User: A lone histidine sits on a strand within the site this antibody Fv covers on its target, a bacterial HicB family antitoxin from a type II toxin-antitoxin system.

Target sequence: MKESALYAKIVEWSEEDQCFVGSAPGLVYGGCHGLDEKEVFDKLCQIVDEIIQLYHQEGKSLPPPTAGRDLANSLQQIA

Starting design: VH: QVQLQESGAGLVKPSETLSLTCGVAGGINRNYNWSWIRQPPGKGLEWIGEIYQFIFTFYNPSLKSRVTISVDTSKSQFSLKLSSVTAADTAVYYCARARGYDFGSSDFAYWGQGTLVTVSS VL: DIQMTQSPSILSASVGDRVTITCRASQSISNYLAWYQQKPGKAPTLVIYDAYRLQSGVPSRFSGTESGTEFTLTISSLQPDDFATYYCQQSYKRPSTFGQGTKLEIK

Computed backbone of the complex, before any changes:
């Protein structure tokens, strides 16, 4: 399994910045931006891979996973 | 609100280590890239490197093994060390903070005033 | 590394002129392009970010445009305070790189 698949990726429009902003909460905050939503998502995927590699190179444990149906269901129970 | 100021020795001998510190008034935040840029007298700007999340460092390949950037959060400072200097390293050195939170984007809204470091015997 | 090529290297102009400075990236950089103004003995100041967005406090006579890998900075009516050196910078991919600069001089 690809480690990047463990992290939710969000691309959203920012009215303040007038562009799309990509994030992977828990792993990278506000990691990239741009005018083309698909390009931002592609860049975000690359950034997530790069940050995971940085964690491994530094010998650090990855942050907790944020993707997965079981995790999403658990977060909904808090509401 | 954030204000940056470089400090360190203005004269360094060849083969020694250039060492600078950037004081960050207004707080040092892990979500920004904290960067060093230099400018040889009468020439253009060169990105030296930066530190992200206080953990991950990125350096210009042209300077690669000679550069170290670090953070001291208790003093709200980040630092540059450049080893084995030559006359080619004579420049005005700037510290800078990114405008916003971005892993791969470092447009610099905040700059220190710059400090000239001369490499001379 | 992504190379940023500015033109012209020196631009002579008069107050009131419309001036344009060009920067070309060696590959696509999306809108990750900034423009800086630098006066002698001073640190650079951010003028434009994201190719065409004005930094806070920058006069509206400054504007930026993008066409493919070609980026422009335009000053619609040159003022005395605008005589300076201008640099473009890409921040799409590390290492971040700057153009070689354009010196805007009084004619």
């Amino acid at each position: 399994m690809k480690e990047s698949a463990l992290y939710a990726k969000i691309v959203e429009w920012s009215e303040e910045d007038q562009c799309f902003v990509g994030s992977a909460p828990g792993l990278v905050y506000g990691g990239c931006h741009g005018l083309d939503e698909k390009e931002v998502f592609d860049k975000l995927c690359q950034i997530v891979d790069e940050i995971i590699q940085l964690y491994h190179q530094e010998g650090k444990s990855l942050p907790p996973p944020t993707a997965g149906r079981d995790l999403a269901n658990s977060l909904q129970q808090i509401a | 609100q954030v204000q940056l100021q470089e400090s360190g020795a203005g004269l360094v001998k060849p083969s020694e280590t250039l060492s600078l510190t950037c004081g960050v008034a207004g707080g040092i935040n892990r979500n920004y890239n904290w960067s060093w840029i230099r400018q040889p007298p009468g020439k253009g700007l060169e990105w030296i490197g930066e530190i992200y999340q206080f953990i991950f460092t990125f350096y210009n390949p042209s300077l690669k093994s000679r550069v170290t950037i670090s953070v001291d959060t208790s003093k709200s400072q980040f630092s540059l060390k450049l080893s084995s200097v030559t006359a080619a390293d004579t420049a005005v050195y700037y510290c800078a903070r990114a405008r916003g939170y971005d892993f791969g984007s470092s447009d610099f809204a905040y700059w220190g005033q710059g400090t000239l470091v001369t490499v001379s015997s | 590394d992504i190379q940023m090529t500015q033109s012209p290297s020196i631009l002579s102009a008069s107050v009131g002129d419309r001036v344009t400075i060009t920067c070309r990236a060696s590959q696509s950089i999306s809108n990750y392009l900034a423009w800086y103004q630098q006066k002698p003995g001073k640190a650079p100041t951010l003028v434009i970010y994201d190719a065409y967005r004005l930094q806070s406090g920058v006069p509206s006579r400054f504007s930026g445009t993008e066409s493919g890998t070609e980026f422009t900075l335009t000053i619609s009516s040159l003022q005395p305070d605008d005589f300076a050196t201008y640099y473009c910078q890409q921040s799409y991919k590390r290492p971040s790189t700057f153009g070689q600069g354009t010196k805007l001089e009084i004619k």

How does the antibody meet that histidine and its surroundings?

Model: Every structure and binding outcome here is a computed prediction, with nothing measured. Numbering runs sequentially along each chain, without an antibody scheme.

The histidine, target H33, hydrogen-bonds with VH D102 and VL D50, and through its backbone with VL Y32. Nearby, VH F103 pairs its backbone with target G31 and lays its ring against a helix, which VH F56 and F58 also touch.

User: What happens with F to I at position 56 of VH, together with R to L at position 53 of VL?

Model: This design is predicted to bind far worse than the start, which remains the running best. VH F56, in CDR-H2, originally rests on target L54, Y55 and E58, while VL R53, in CDR-L2, bonds to the target D17 backbone and touches Q18. The altered antibody cannot be placed reliably, and neither substitution can be blamed alone.

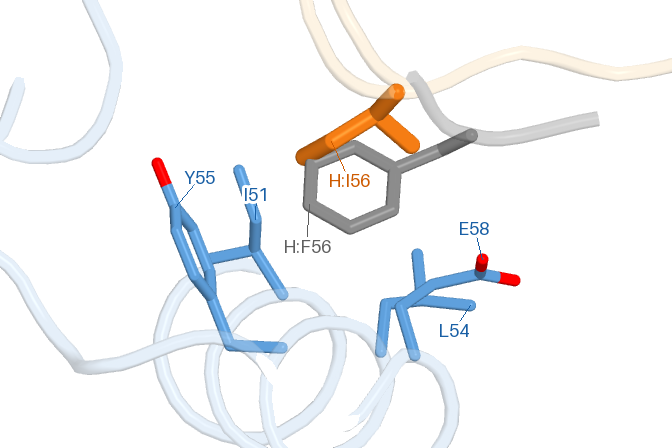
F to I at VH position 56, with the old side chain gray, the new one orange, and target I51, L54, Y55 and E58 blue. Here and below, any dashes link polar atoms that lie close in one sampled model; the description keeps to bonds found in a majority of the models.

User: And Y to V at position 52 of VH, with Y to E at position 32 of VL?

Model: Predicted binding is about the same. The VH tyrosine's contact with target V28 disappears, as does the VL tyrosine's hold on target H33, and neither replacement finds a lasting partner. The antibody shifts, bringing VH R30 onto target Y29 and VH Q53 onto target V28, which may compensate. Neither substitution is kept.

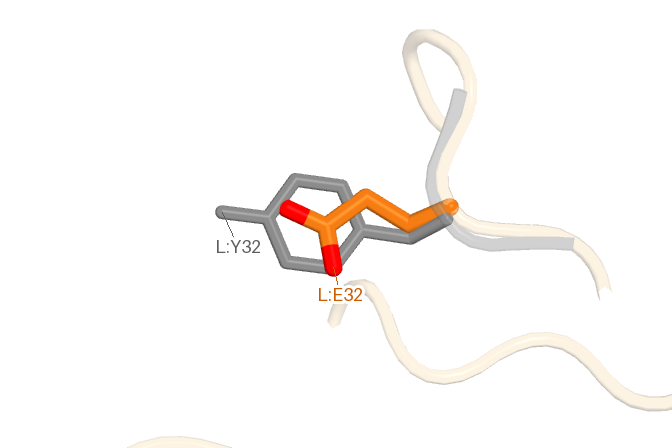
Y to E at VL position 32, with the old binder overlaid on the new pose and no target residue near enough to draw.

User: What about I to L at position 55 of VH?

Model: It scores level with the running best and is set aside. This CDR-H2 isoleucine leans on target K60, whereas leucine only grazes target Y55 and K60. The exact branching seems to matter little here.

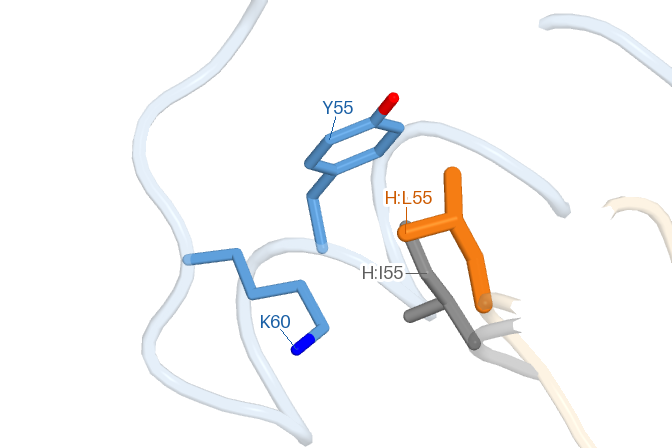
I to L at VH position 55, beside target Y55 and K60.

User: How does F to H at position 103 of VH fare?

Model: It is predicted to bind more weakly, so phenylalanine stays in CDR-H3. Histidine keeps the backbone bond to target G31 and still touches I47 and I51, but loses E50 and L54 on the same helix. A smaller, more polar ring probably suits this largely hydrophobic surface less well.

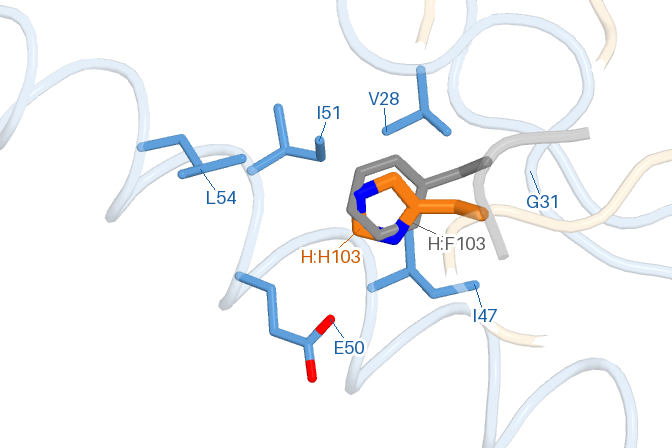
F to H at VH position 103, among target G31, I47, E50, I51 and L54.

User: What does Q to G at position 53 of VH do?

Model: Predicted binding hardly moves, and glutamine is retained. It only brushes target L27 and V28, and glycine only brushes target Y29, so there appears to be little to lose in this pose.

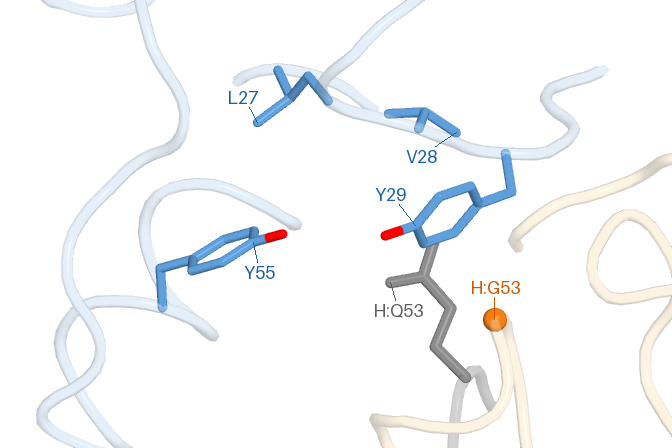
Q to G at VH position 53, near target L27, V28 and Y29.

User: Suppose VH takes F to S at both positions 56 and 58?

Model: That design scores far below the running best and is dropped. Both CDR-H2 rings cover target L54, with VH F56 also reaching target Y55 and E58. With serines, no dependable pose emerges. Stripping hydrophobic cover from the helix is a plausible cause, though each position's share is unknown.

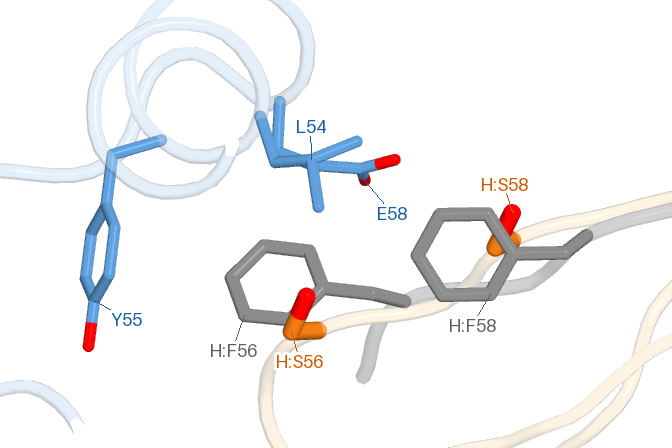
F to S at VH positions 56 and 58, facing target L54, Y55 and E58.

User: And D to L at position 102 of VH?

Model: It is predicted to bind about equally well and is not adopted. Aspartate touches target C32 and hydrogen-bonds to H33; leucine instead meets target I51 in a shifted pose. VH F103 meanwhile loses its packing against target G31 and I51, so the new hydrophobic contact may merely offset losses.

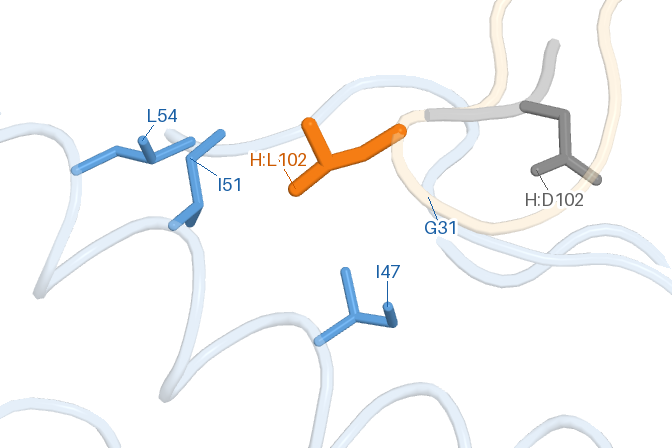
D to L at VH position 102, with the old binder overlaid on the new pose, near target G31, I47, I51 and L54.

User: What about two VL substitutions, Y to E at position 32 and Y to S at position 52?

Model: The pair scores about even with the start, which is still the running best. The tyrosines contact target H33 and L35 respectively, while their replacements engage nothing consistently and the pose moves. These VL contacts appear dispensable.

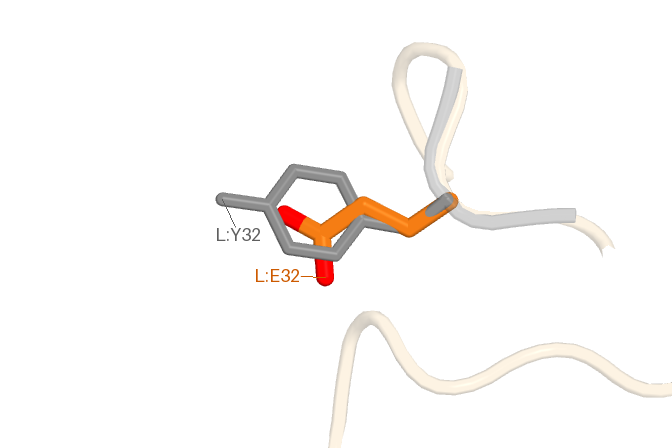
Y to E at VL position 32, with the old binder superimposed on the new pose and no target residue within drawing range.

User: What comes of G to R at position 104 of VH?

Model: It is predicted to boost binding, and this design becomes the running best. Glycine scarcely reaches target G31, whereas arginine extends from CDR-H3 to form a salt bridge with target E50. Pairing with that negative charge on the helix seems to outweigh the loss of VL Y32's contacts with target H33.

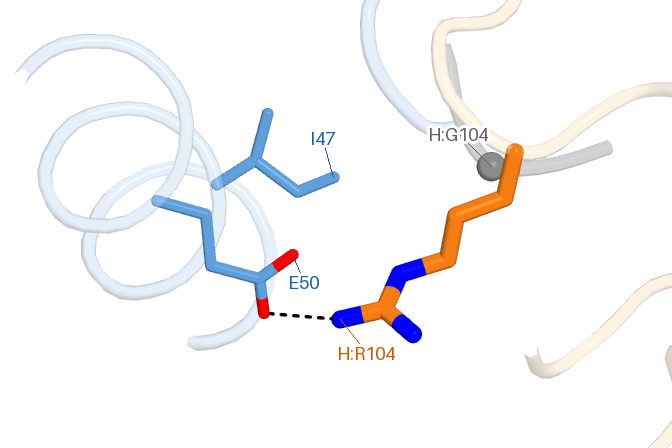
G to R at VH position 104, beside target I47 and E50.

User: How about Y to I at position 101 of VH, plus Y to Q at position 32 of VL?

Model: Predicted binding is essentially unchanged, and neither is carried forward. Isoleucine lies against target Y29 and G30 just as tyrosine does, suggesting that this contact needs no aromatic ring. VL Y32 by now only skims target K43, and glutamine has no stable contact.

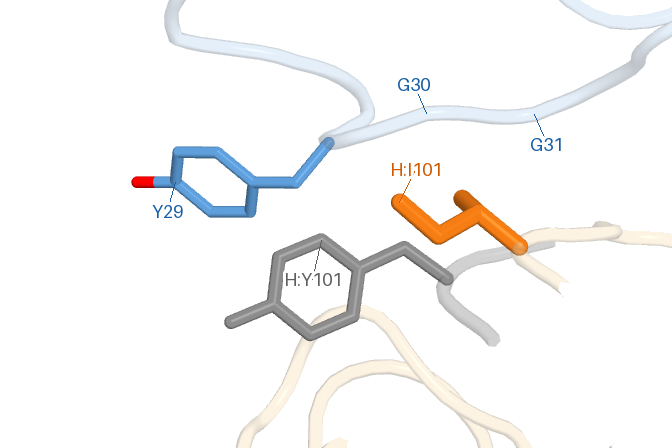
Y to I at VH position 101, alongside target Y29, G30 and G31.

User: And F to G at position 56 of VH?

Model: This scores on a par with the running best, which keeps its phenylalanine. Glycine gives up the packing against target L54, Y55 and E58, while VH D102 gains contact with target C32 and H33. The contacts do not fully explain the tolerance, but the ring is apparently not essential in this background.

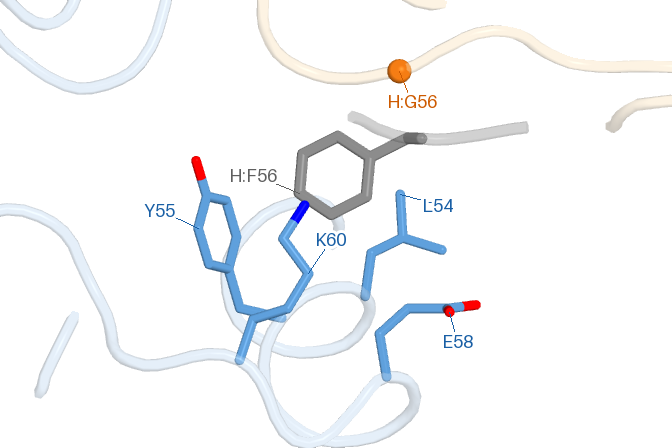
F to G at VH position 56, opposite target L54, Y55, E58 and K60.

User: What if VH takes G to I at position 100 and Y to P at position 101?

Model: The design is predicted to bind more tightly, and both substitutions join the running best. Where glycine has no lasting contact, isoleucine settles against target D17 and H33. Proline preserves the tyrosine's contacts with target Y29 and G30. Added packing and a stiffer CDR-H3 could both contribute; this comparison cannot separate them.

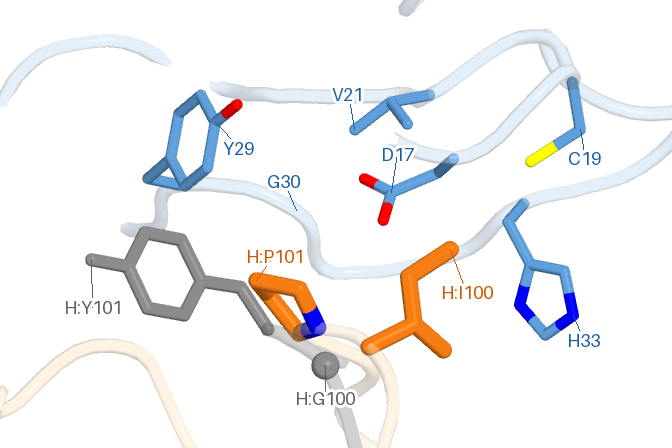
G to I at VH position 100 and Y to P at VH position 101, with target D17, C19, V21, Y29, G30 and H33.

User: What does Y to I at position 52 of VH give?

Model: It scores above the running best and takes its place. Tyrosine touches target V28, yet isoleucine makes no consistent target contact, so the benefit is probably indirect. Less bulk in CDR-H2 may let CDR-H1 settle, since VH R30 gains contact with target Y29 and VH Y32 hydrogen-bonds to target E16, although some CDR-H3 contacts go. Valine brings no gain in the earlier paired design, so smaller size alone may not suffice.

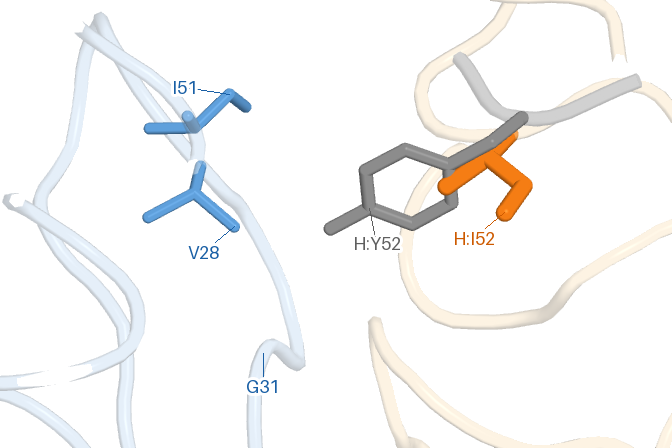
Y to I at VH position 52, near target V28, G31 and I51.

User: And I to V at position 55 of VH?

Model: No real change in binding is predicted, so isoleucine stays. Both side chains rest against target K60, consistent with the earlier tolerance of leucine.

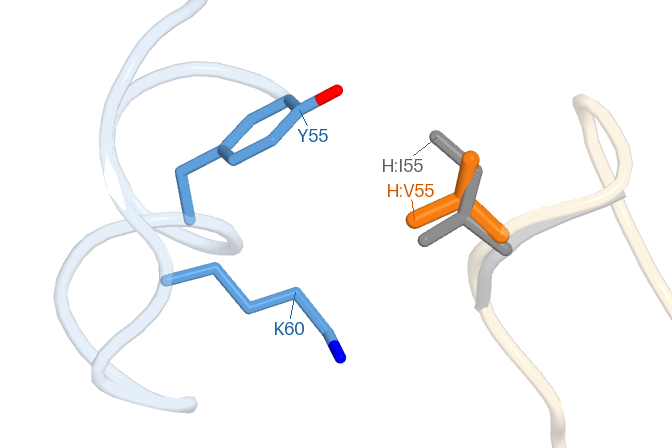
I to V at VH position 55, next to target Y55 and K60.

User: How does R to K at position 97 of VH turn out?

Model: It is predicted to diminish binding sharply and is rejected. Arginine, at the base of CDR-H3, forms a salt bridge with target E16. Lysine holds no target residue, and VH Y32 also loses contacts with target E16 and D17. Positive charge alone seems insufficient; arginine's longer reach and broad hydrogen-bonding tip probably matter.

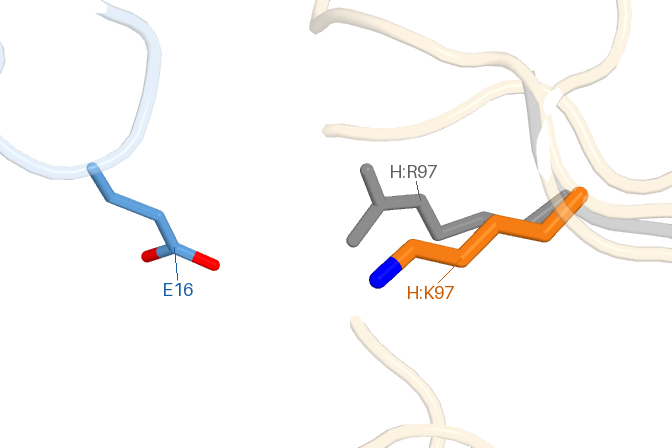
R to K at VH position 97, with target E16.

User: What about P to L at position 101 of VH?

Model: Leucine is predicted to bind much worse, so proline remains. Proline now nestles against target D17, V21 and G30, with its backbone bonded to target H33. Leucine touches only target G30 and G31, and CDR-H1 loses contacts with target Y29 and E16. Hydrophobicity apparently cannot replace proline's shape.

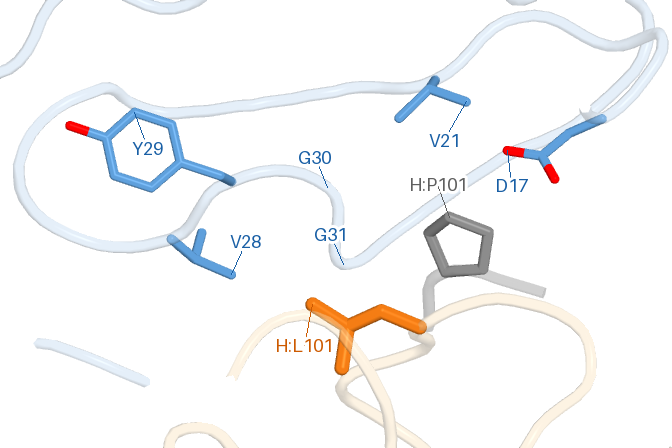
P to L at VH position 101, amid target D17, V21, Y29, G30 and G31.

User: And P to Y at position 101 of VH?

Model: Restoring tyrosine scores far below the running best, and proline is kept. Tyrosine spreads along target V28 through G31 but lacks proline's contacts with target D17 and V21 and its bond to H33. This isolates proline's value in the present background, perhaps because its compact ring shapes the loop to fit. The separate contribution of VH I100 remains unknown.

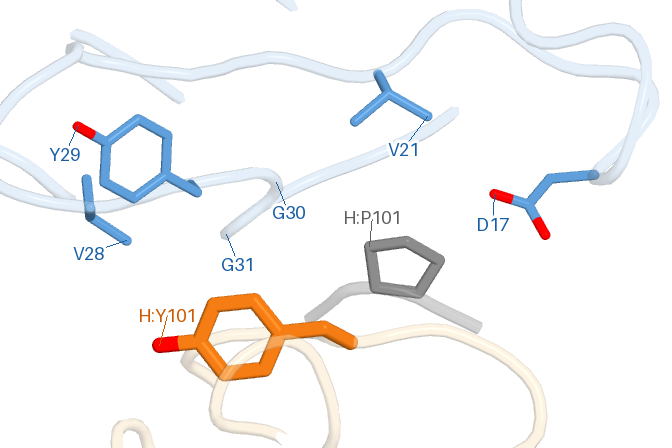
P to Y at VH position 101, by target D17, V21, V28, Y29, G30 and G31.

User: Which design is best overall?

Model: It carries four VH substitutions: Y to I at position 52, G to I at position 100, Y to P at position 101 and G to R at position 104. It is predicted to bind far better than the start, with a confidently modelled interface.

Final design: VH: QVQLQESGAGLVKPSETLSLTCGVAGGINRNYNWSWIRQPPGKGLEWIGEIIQFIFTFYNPSLKSRVTISVDTSKSQFSLKLSSVTAADTAVYYCARARIPDFRSSDFAYWGQGTLVTVSS VL: DIQMTQSPSILSASVGDRVTITCRASQSISNYLAWYQQKPGKAPTLVIYDAYRLQSGVPSRFSGTESGTEFTLTISSLQPDDFATYYCQQSYKRPSTFGQGTKLEIK

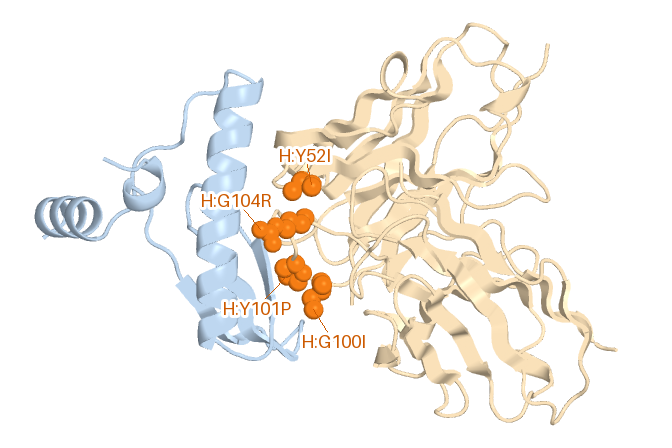
The whole final complex, with the target pale blue, the binder pale orange and side chains that differ from the start as orange spheres.

User: So what does this target want from a binder?

Model: The predictions favor an interface led by CDR-H3, with an arginine on either side: VH R97 for target E16 and VH R104 for target E50. Between them, they favor compact, rigid VH P101 beside aliphatic I100, fitting around target D17, V21 and H33. The backbones of VH D102 and F103 pair with target G30 and G31, and the large nonpolar ring of VH F103 covers target I47, I51 and L54.

In CDR-H2, isoleucine is favored over tyrosine at VH position 52, while VH position 55 accepts several aliphatic side chains. The VL tyrosines at positions 32 and 52 appear optional.

The predictions argue against lysine at VH position 97, histidine at VH position 103, and leucine or tyrosine at VH position 101 in the final loop. They also disfavor replacing both VH F56 and F58 with serine, or combining isoleucine at VH position 56 with leucine at VL position 53, even though losing the VH F56 ring alone is tolerated in a design carrying VH R104.